The target was a VapC family toxin from a type II toxin-antitoxin system of Mucilaginibacter.

Target sequence: MQFLIDTHVLIWYLDGSEKLPDRIRNIINDTDNDIIVSIVSLWEVVIKTSKHKRLSIDITFADVYNHIVDRDYLLLNVSLQHLNTLETLTLHHGDPFDRMLIAQALTEGLTIISADRQFDAYPANVSW

Starting antibody Fv, numbered sequentially along each chain: VH: QVQLQQSGAELVKPGASVKLSCKASGYTFTNYRMNWVRQRPEQGLEWIGWINPSNGRTQYNEKFKGKATLTTDTSSSTAYMQLSRLTSEDSAVYFCARSPVLGGFDYWGQGTLVTVSA VL: DIVMTQSPATLSVTPGDRVSLSCRASQSVDDFLHWYQQKSHESPRLLIKYATRLLSGIPSRFSGSGSGSDFTLSINSVEPEDVGVYYCQNSFGLLRTFGAGTKLELK

Computed backbone of the complex, before any changes:
């Protein structure tokens, strides 16, 4: 089973945060699942830490990158087809990182793991 | 080629302080946490704490707060641990070991023997 | 603090034996559990990360299993070079704790 996880879910997982439900933690830990992280999520981490806005008090870009490598998560780059899909999305909100994740999920047929209820406005599959 | 080279053995008197070093090579020093571990004679491993060289933040085992102080010098890729007010209970081998944030300690230094003797 | 309890404290074996070393956490640590081998007068060596993942260069006779709070290190057929102390260690949350170790020795 293939899951695209959003940036906050990845940070909460690394932090051991109680904001991450046990159900979701079990999905991420299950070795039969392919956990996919978008390059856009790494970009969001870099941007936020570069402006001294942290997604977590202790989690850095290096922590995120090293975890992806250490766990063998799949890294999903942005393709022209993702951009084609993005162009067709109705503008429900302004977060460019979220909109790209939705476009990638729709294009690749992936289920998104996110706590953000705004994703429910899109035709993508969202699990929480 | 990842290597952690620790400073040499120390023989010190009770009440003194000592500063141990751990020089890293073969990887980007600021990308990994540096852990310190104590092993007293014929005892198990005790985690002392870690430091994140990229931002200087530390986390200590409560047992070692006030005893150990962790620092780094990123220009020399070196981690340091200062042990204060040494007693015979502090006689041990001290290891440095790197880790990802949630990973295991994948590379270890050779250990530094500290002997506290009157 | 998460307490890691290892059993047995000492395990006496004959080469060729299949052995299992137990590690129990006082609360769930998911799969943030790692196993180390320490031979006499050496630094510890990481054998298994994330409960089940064998490090490159470690013999395939070693395997790990478990998740949550109960973990096992297995050695399919013990060899004389496997003598040493085996530690489990959690990396869940902010703190790191080691078990007290299991000493593996030859009869």
């Amino acid at each position: 089973m293939q899951f695209l996880i959003d940036t906050h879910v990845l940070i909460w997982y690394l932090d051991g945060s109680e904001k991450l439900p046990d159900r979701i933690r079990n999905i991420i830990n299950d070795t039969d699942n392919d956990i996919i992280v978008s390059i856009v999520s790494l970009w969001e981490v870099v941007i936020k830490t570069s402006k001294h806005k942290r997604l977590s008090i202790d989690i850095t870009f290096a922590d995120v990158y090293n975890h992806i490598v250490d766990r063998d998560y799949l890294l999903l780059n942005v393709s022209l087809q993702h951009l084609n899909t993005l162009e067709t999305l109705t503008l429900h909100h302004g977060d460019p990182f979220d909109r790209m994740l939705i476009a990638q999920a729709l294009t690749e047929g992936l289920t998104i793991i996110s706590a953000d209820r705004q994703f429910d406005a899109y035709p993508a599959n969202v699990s929480w | 080629q990842v290597q952690l080279q620790q400073s040499g053995a120390e023989l010190v008197k009770p009440g003194a302080s000592v500063k141990l070093s751990c020089k890293a090579s073969g990887y980007t020093f600021t990308n990994y946490r540096m852990n310190w571990v104590r092993q007293r004679p014929e005892q198990g491993l005790e985690w002392i704490g870690w430091i994140n060289p990229s931002n200087g933040r530390t986390q200590y085992n409560e047992k070692f707060k006030g005893k150990a102080t962790l620092t780094t010098d990123t220009s020399s890729s070196t981690a340091y641990m200062q042990l204060s007010r040494l007693t015979s209970e502090d006689s041990a081998v001290y290891f440095c070991a790197r880790s990802p944030v949630l990973g295991g300690f994948d590379y270890w230094g050779q250990g530094t023997l500290v002997t506290v003797s009157a | 603090d998460i307490v890691m309890t290892q059993s047995p404290a000492t395990l006496s074996v004959t080469p060729g034996d299949r052995v299992s070393l137990s590690c129990r956490a006082s609360q769930s640590v998911d799969d943030f559990l790692h196993w180390y081998q320490q031979k006499s007068h050496e630094s510890p060596r990481l054998l298994i990360k994330y409960a089940t993942r064998l490090l490159s260069g470690i013999p395939s006779r070693f395997s790990g299993s478990g998740s949550g709070s109960d973990f096992t290190l297995s050695i399919n057929s013990v060899e004389p070079e496997d003598v040493g102390v085996y530690y489990c260690q959690n990396s869940f949350g902010l703190l790191r704790t080691f078990g007290a170790g299991t000493k593996l020795e030859l009869k």

All structures and binding effects described here were predicted by computation, and none was measured.

## Trial 1: Heavy 33 and 102

The starting design, the first template, received heavy Arg33Tyr and Leu102Met. Arg33 had formed a salt bridge with target Asp63 and a hydrogen bond to the target Asp58 backbone, while Leu102 rested against target Leu14. The modelled interface deteriorated sharply, leaving no reliable pose. Removing a positive charge between two acids was a plausible cause, although the methionine may have contributed.

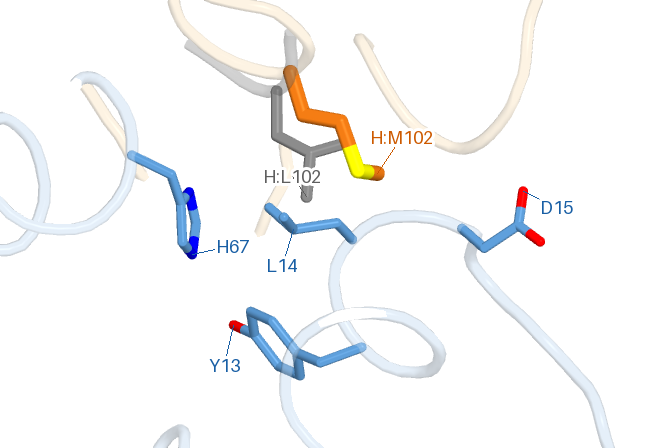
Heavy Leu102Met, with the old side chain gray, the new one orange, and target Tyr13, Leu14, Asp15 and His67 blue. These views use one predicted model apiece and draw its polar contacts as dashes; the description keeps to bonds found in a majority of the models.

## Trial 2: Light 52 and 93

Light Thr52Ser and Gly93Gln replaced residues without persistent target contacts. Predicted binding was essentially unchanged, and the template stayed. Neither new side chain engaged the target, which probably explained the indifference.

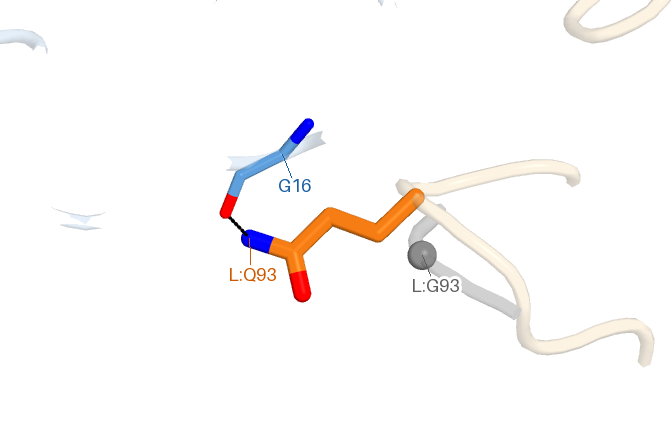
Light Gly93Gln beside target Gly16.

## Trial 3: Light 32 and 50

Light Phe32Trp and Tyr50Lys altered two aromatic contacts. Phe32 had lain against target Tyr13, and Tyr50 against target Asp70 and Arg71, hydrogen-bonding to the aspartate. The pair was predicted to diminish binding greatly and was dropped. No dependable pose emerged; losing the tyrosine's fit or crowding by tryptophan could have been responsible.

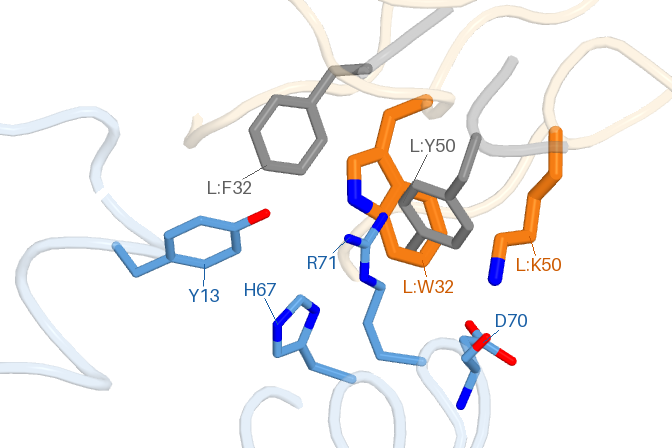
Light Phe32Trp and Tyr50Lys with target Tyr13, His67, Asp70 and Arg71.

## Trial 4: Heavy 102 and light 50

Heavy Leu102Tyr enlarged the residue touching target Leu14, while light Tyr50His shortened the one spanning target Asp70 and Arg71. A large deterioration of the modelled interface left the template in place. The antibody could not be positioned reliably, perhaps because histidine lacked tyrosine's reach or the leucine's site resisted extra bulk.

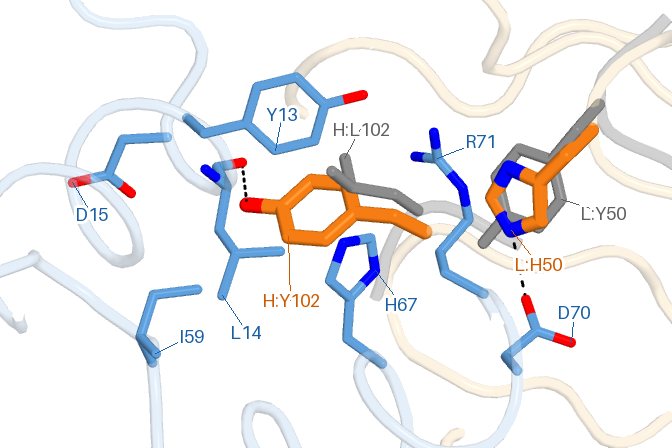
Heavy Leu102Tyr and light Tyr50His amid target Leu14, His67, Asp70 and Arg71.

## Trial 5: Heavy 32 and light 53

Heavy Tyr32Phe removed a hydroxyl from the ring touching target Asn66, and light Arg53Asp reversed a charge paired with target Asp72. Predicted binding held about level, and the template stayed. Phenylalanine preserved the ring contact, whereas aspartate disengaged. Neither the hydroxyl nor this salt bridge therefore appeared essential.

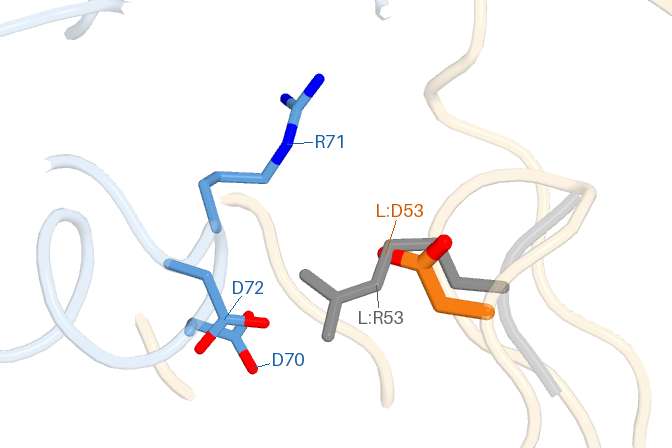
Light Arg53Asp near target Asp70, Arg71 and Asp72.

## Trial 6: Heavy 100 and light 50

Heavy Pro100Thr replaced a proline grazing target Asn66 and Asp70, and light Tyr50Arg replaced the ring against target Asp70 and Arg71. The modelled interface deteriorated severely, and both were discarded. With no trustworthy pose, a loosened heavy loop and repulsion from target Arg71 remained conjectures.

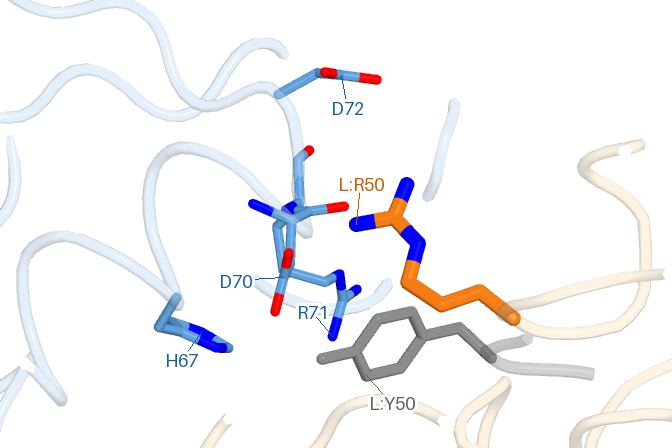
Light Tyr50Arg with target His67, Asp70, Arg71 and Asp72.

## Trial 7: Heavy 101 and light 30

Heavy Val101Ile and light Asp30Glu each added one carbon. The valine had contacted target Asp63, while the aspartate scarcely reached target Arg25 and Asn29. The pair was predicted to boost binding and entered the template.

Light Glu30 now lay against target Arg25, forming a salt bridge, and hydrogen-bonded to target Asn29. Heavy Ile101 kept the valine's contact, and heavy Leu102 gained one with target His67. The acid's longer reach was a likely benefit, though neither replacement was tested alone.

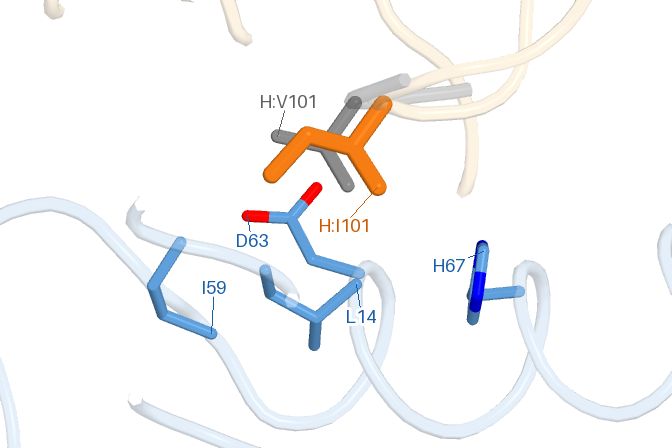
Heavy Val101Ile among target Leu14, Ile59, Asp63 and His67.

## Trial 8: Heavy 101 and 102

Heavy Ile101Glu changed the residue against target Asp63, and heavy Leu102Met the one against target Leu14 and His67. Predicted binding diminished steeply, so the template stood. No pose was credible. Placing an acid beside target Asp63 was probably costly, but the methionine had now featured in two large losses.

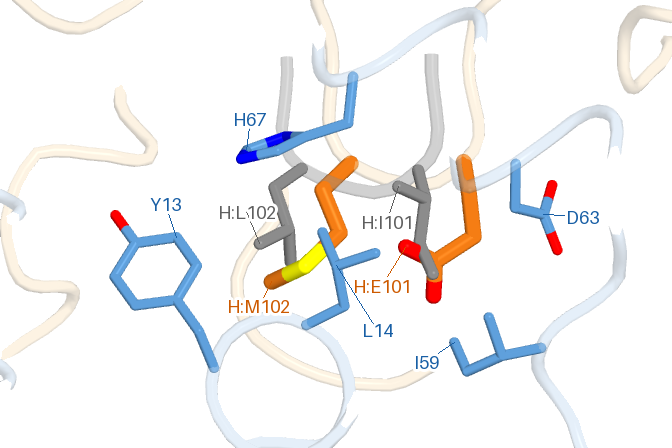
Heavy Ile101Glu and Leu102Met with target Leu14, Ile59, Asp63 and His67.

## Trial 9: Heavy 32 and 100

Heavy Tyr32Phe and Pro100Asn replaced residues resting on target Asn66 and Asp70, respectively. The modelled interface deteriorated greatly, its pose became uncertain, and the pair was dropped. Since the phenylalanine had been tolerated earlier, suspicion fell on losing proline, whose ring may have braced the loop.

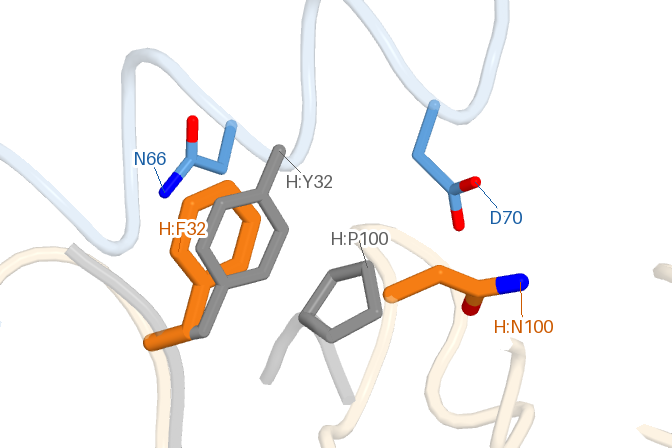
Heavy Pro100Asn and Tyr32Phe, laid onto the template's pose, with target Asn66 and Asp70.

## Trial 10: Heavy 32 and 103

Heavy Tyr32Trp enlarged the ring on target Asn66, and heavy Gly103Ser added a side chain where glycine had brushed target Asp70. The modelled interface improved, giving a new template.

Tryptophan kept the ring contact, and serine hydrogen-bonded to target Asp70. Light Lys49 also settled against that acid, although heavy Leu102 left target His67 and light Glu30 fitted less closely against target Arg25. The added bond, the broader ring, or both apparently outweighed these losses.

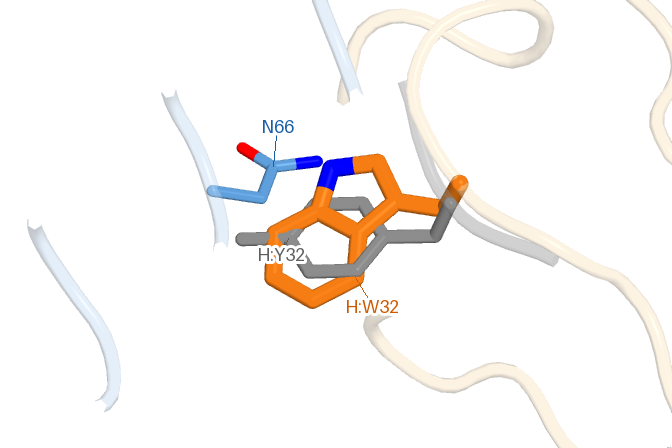
Heavy Tyr32Trp beside target Asn66.

## Trial 11: Light 53 and 93

Light Arg53Lys changed the salt-bridge partner of target Asp72, while light Gly93Arg filled a position without lasting contact. Together they were predicted to boost binding and were carried forward. Lysine hydrogen-bonded to the target Arg71 backbone instead, and arginine met target Gly16 while approaching the like charge of target Arg25. These mixed changes did not clearly explain the gain.

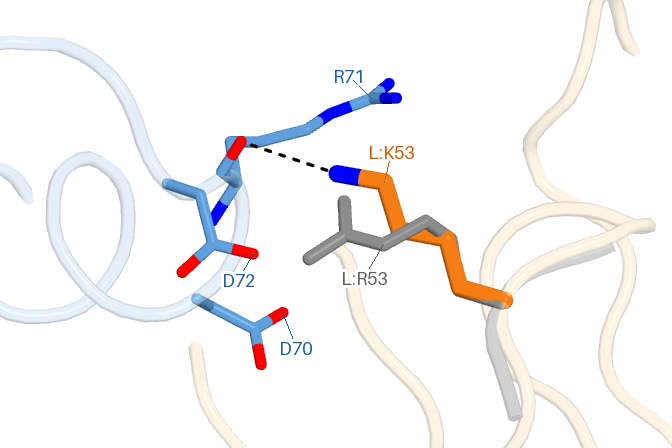
Light Arg53Lys with target Asp70, Arg71 and Asp72.

## Trial 12: Heavy 54 and light 30

Heavy Ser54Gln lengthened a residue skimming target Thr60, and light Glu30Thr shortened the partner of target Arg25 and Asn29. Predicted binding diminished, and neither was kept. Glutamine hydrogen-bonded to target Thr60, but threonine hardly reached the glutamate's partners. Those lost bonds, and possibly repulsion as heavy Arg57 neared target Arg54, seemed to dominate.

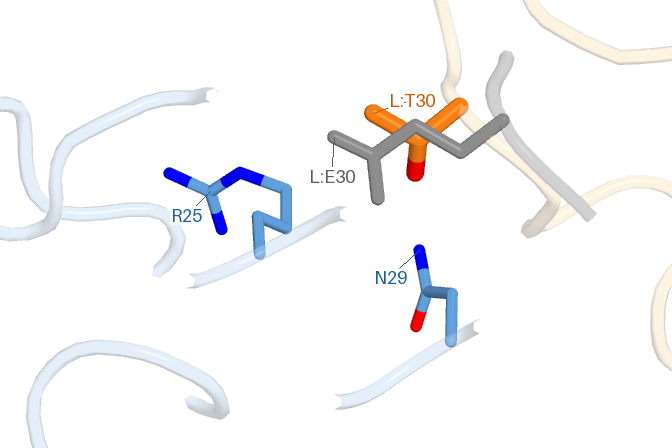
Light Glu30Thr near target Arg25 and Asn29.

## Trial 13: Heavy 54 and light 96

Heavy Ser54Gly removed the side chain skimming target Thr60, and light Arg96Tyr replaced one lacking steady contact. The modelled interface improved, and both joined the template.

Neither new residue engaged the target, suggesting an indirect effect such as loop adjustment. Heavy Asn52 gained a hydrogen bond to target Asp63, heavy Asn55 met target Thr60, and heavy Ile101 reached target Leu14. Light Arg93 no longer approached target Arg25, while light Lys49 and Lys53 lost bonds to the target backbone.

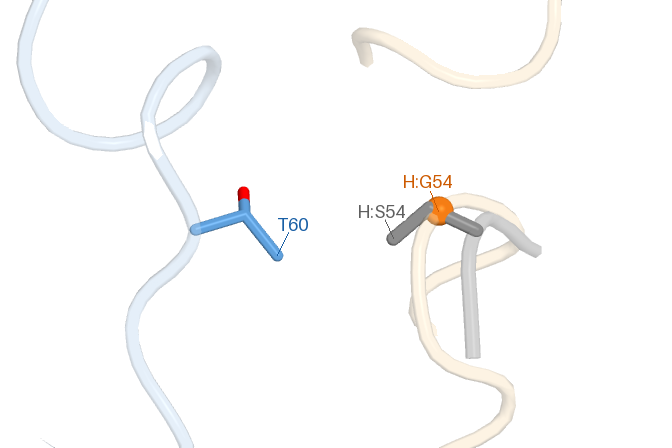
Heavy Ser54Gly beside target Thr60.

## Trial 14: Heavy 52 and light 93

Heavy Asn52Asp charged the residue hydrogen-bonded to target Asp63, and light Arg93Ile replaced one now only grazing target Gly16. Predicted binding diminished drastically, leaving the template unchanged. The new aspartate faced target Asp63, isoleucine found no partner, and the recently gained contacts with target Thr60 and Leu14 vanished. Repulsion between the acids was the likeliest cause.

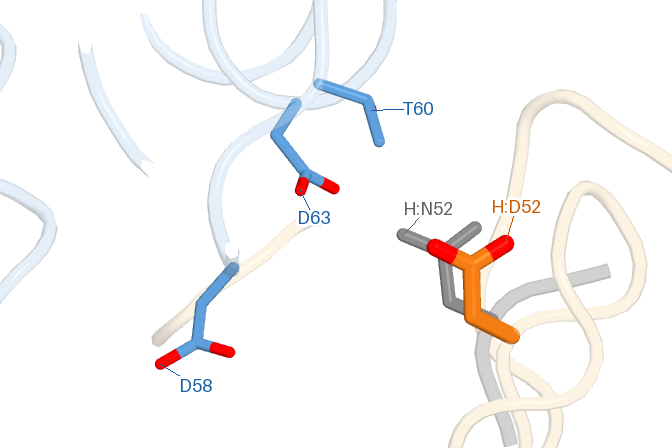
Heavy Asn52Asp among target Asp58, Thr60 and Asp63.

## Trial 15: Light 30 and 53

Light Glu30Gln neutralized the partner of target Arg25 and Asn29, and light Lys53Tyr replaced a lysine by then paired with target Asp72. The modelled interface deteriorated, and the template stayed. Glutamine touched target Arg25 and bonded to the target Gly16 backbone, while tyrosine hydrogen-bonded to target Asp72. These neutral bonds apparently could not make up for the salt bridges.

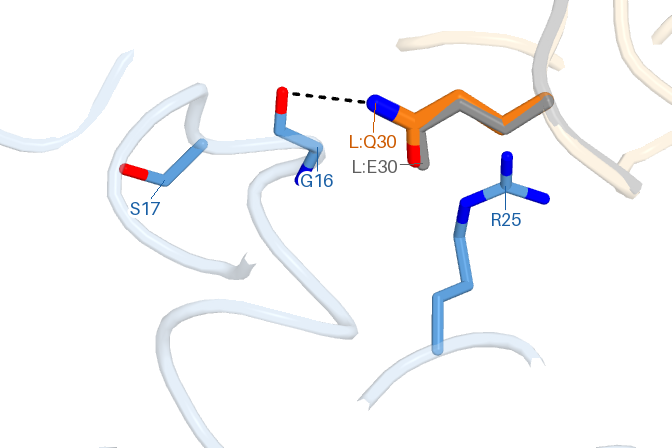
Light Glu30Gln, with the template laid onto the new pose, near target Gly16, Ser17 and Arg25.

## Trial 16: Light 31 and 50

Light Asp31Gln replaced a salt-bridge partner of target Arg71, and light Tyr50Asp the ring spanning target Asp70 and Arg71. The pair was predicted to diminish binding and was dropped. Glutamine hydrogen-bonded to target Tyr13 and Asn29. The new aspartate took over the salt bridge but sat near target Asp70, so repulsion probably compounded the loss of the ring.

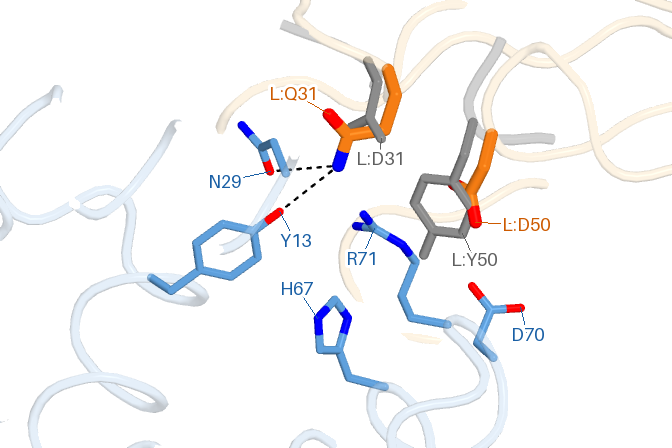
Light Tyr50Asp and Asp31Gln with target Tyr13, Asn29, Asp70 and Arg71.

## What the predictions favored

The template from trial 13 was the best design, with a confidently modelled interface far better than the first. It carried heavy Tyr32Trp, Ser54Gly, Val101Ile and Gly103Ser, and light Asp30Glu, Arg53Lys, Gly93Arg and Arg96Tyr.

Final sequence: VH: QVQLQQSGAELVKPGASVKLSCKASGYTFTNWRMNWVRQRPEQGLEWIGWINPGNGRTQYNEKFKGKATLTTDTSSSTAYMQLSRLTSEDSAVYFCARSPILSGFDYWGQGTLVTVSA VL: DIVMTQSPATLSVTPGDRVSLSCRASQSVEDFLHWYQQKSHESPRLLIKYATKLLSGIPSRFSGSGSGSDFTLSINSVEPEDVGVYYCQNSFRLLYTFGAGTKLELK

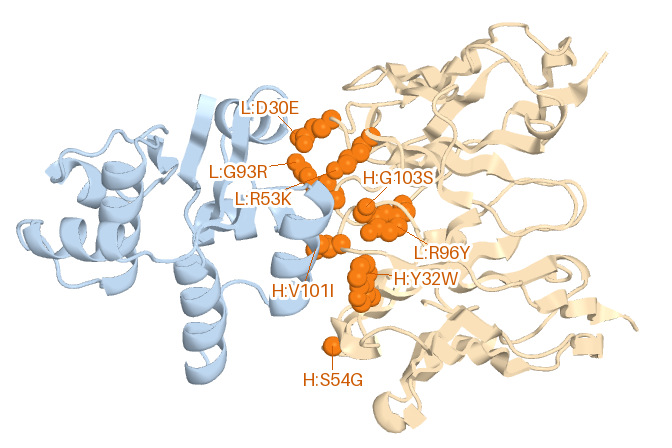
The final complex, with the target pale blue, the antibody pale orange and the replaced side chains as orange spheres.

The predictions favored cations and hydrogen-bond donors around the target's acids: heavy Arg33, Asn52 and Arg57 at target Asp58 and Asp63, and heavy Ser103 with light Lys49 and Tyr50 at target Asp70. Target Arg25 and Arg71 suited acids, namely the long light Glu30 and light Asp31. Branched hydrophobic side chains at heavy 101 and 102 covered target Leu14, while aromatic rings at heavy 32 and light 32 met target Asn66 and Tyr13, respectively. The salt bridge to target Asp72 seemed more dispensable.

Although paired replacements left individual blame uncertain, the predictions argued against acids facing target Asp63 or Asp70, against neutralizing light Glu30, and against replacing heavy Arg33, Pro100 or Leu102. Every variant lacking light Tyr50 also fared worse.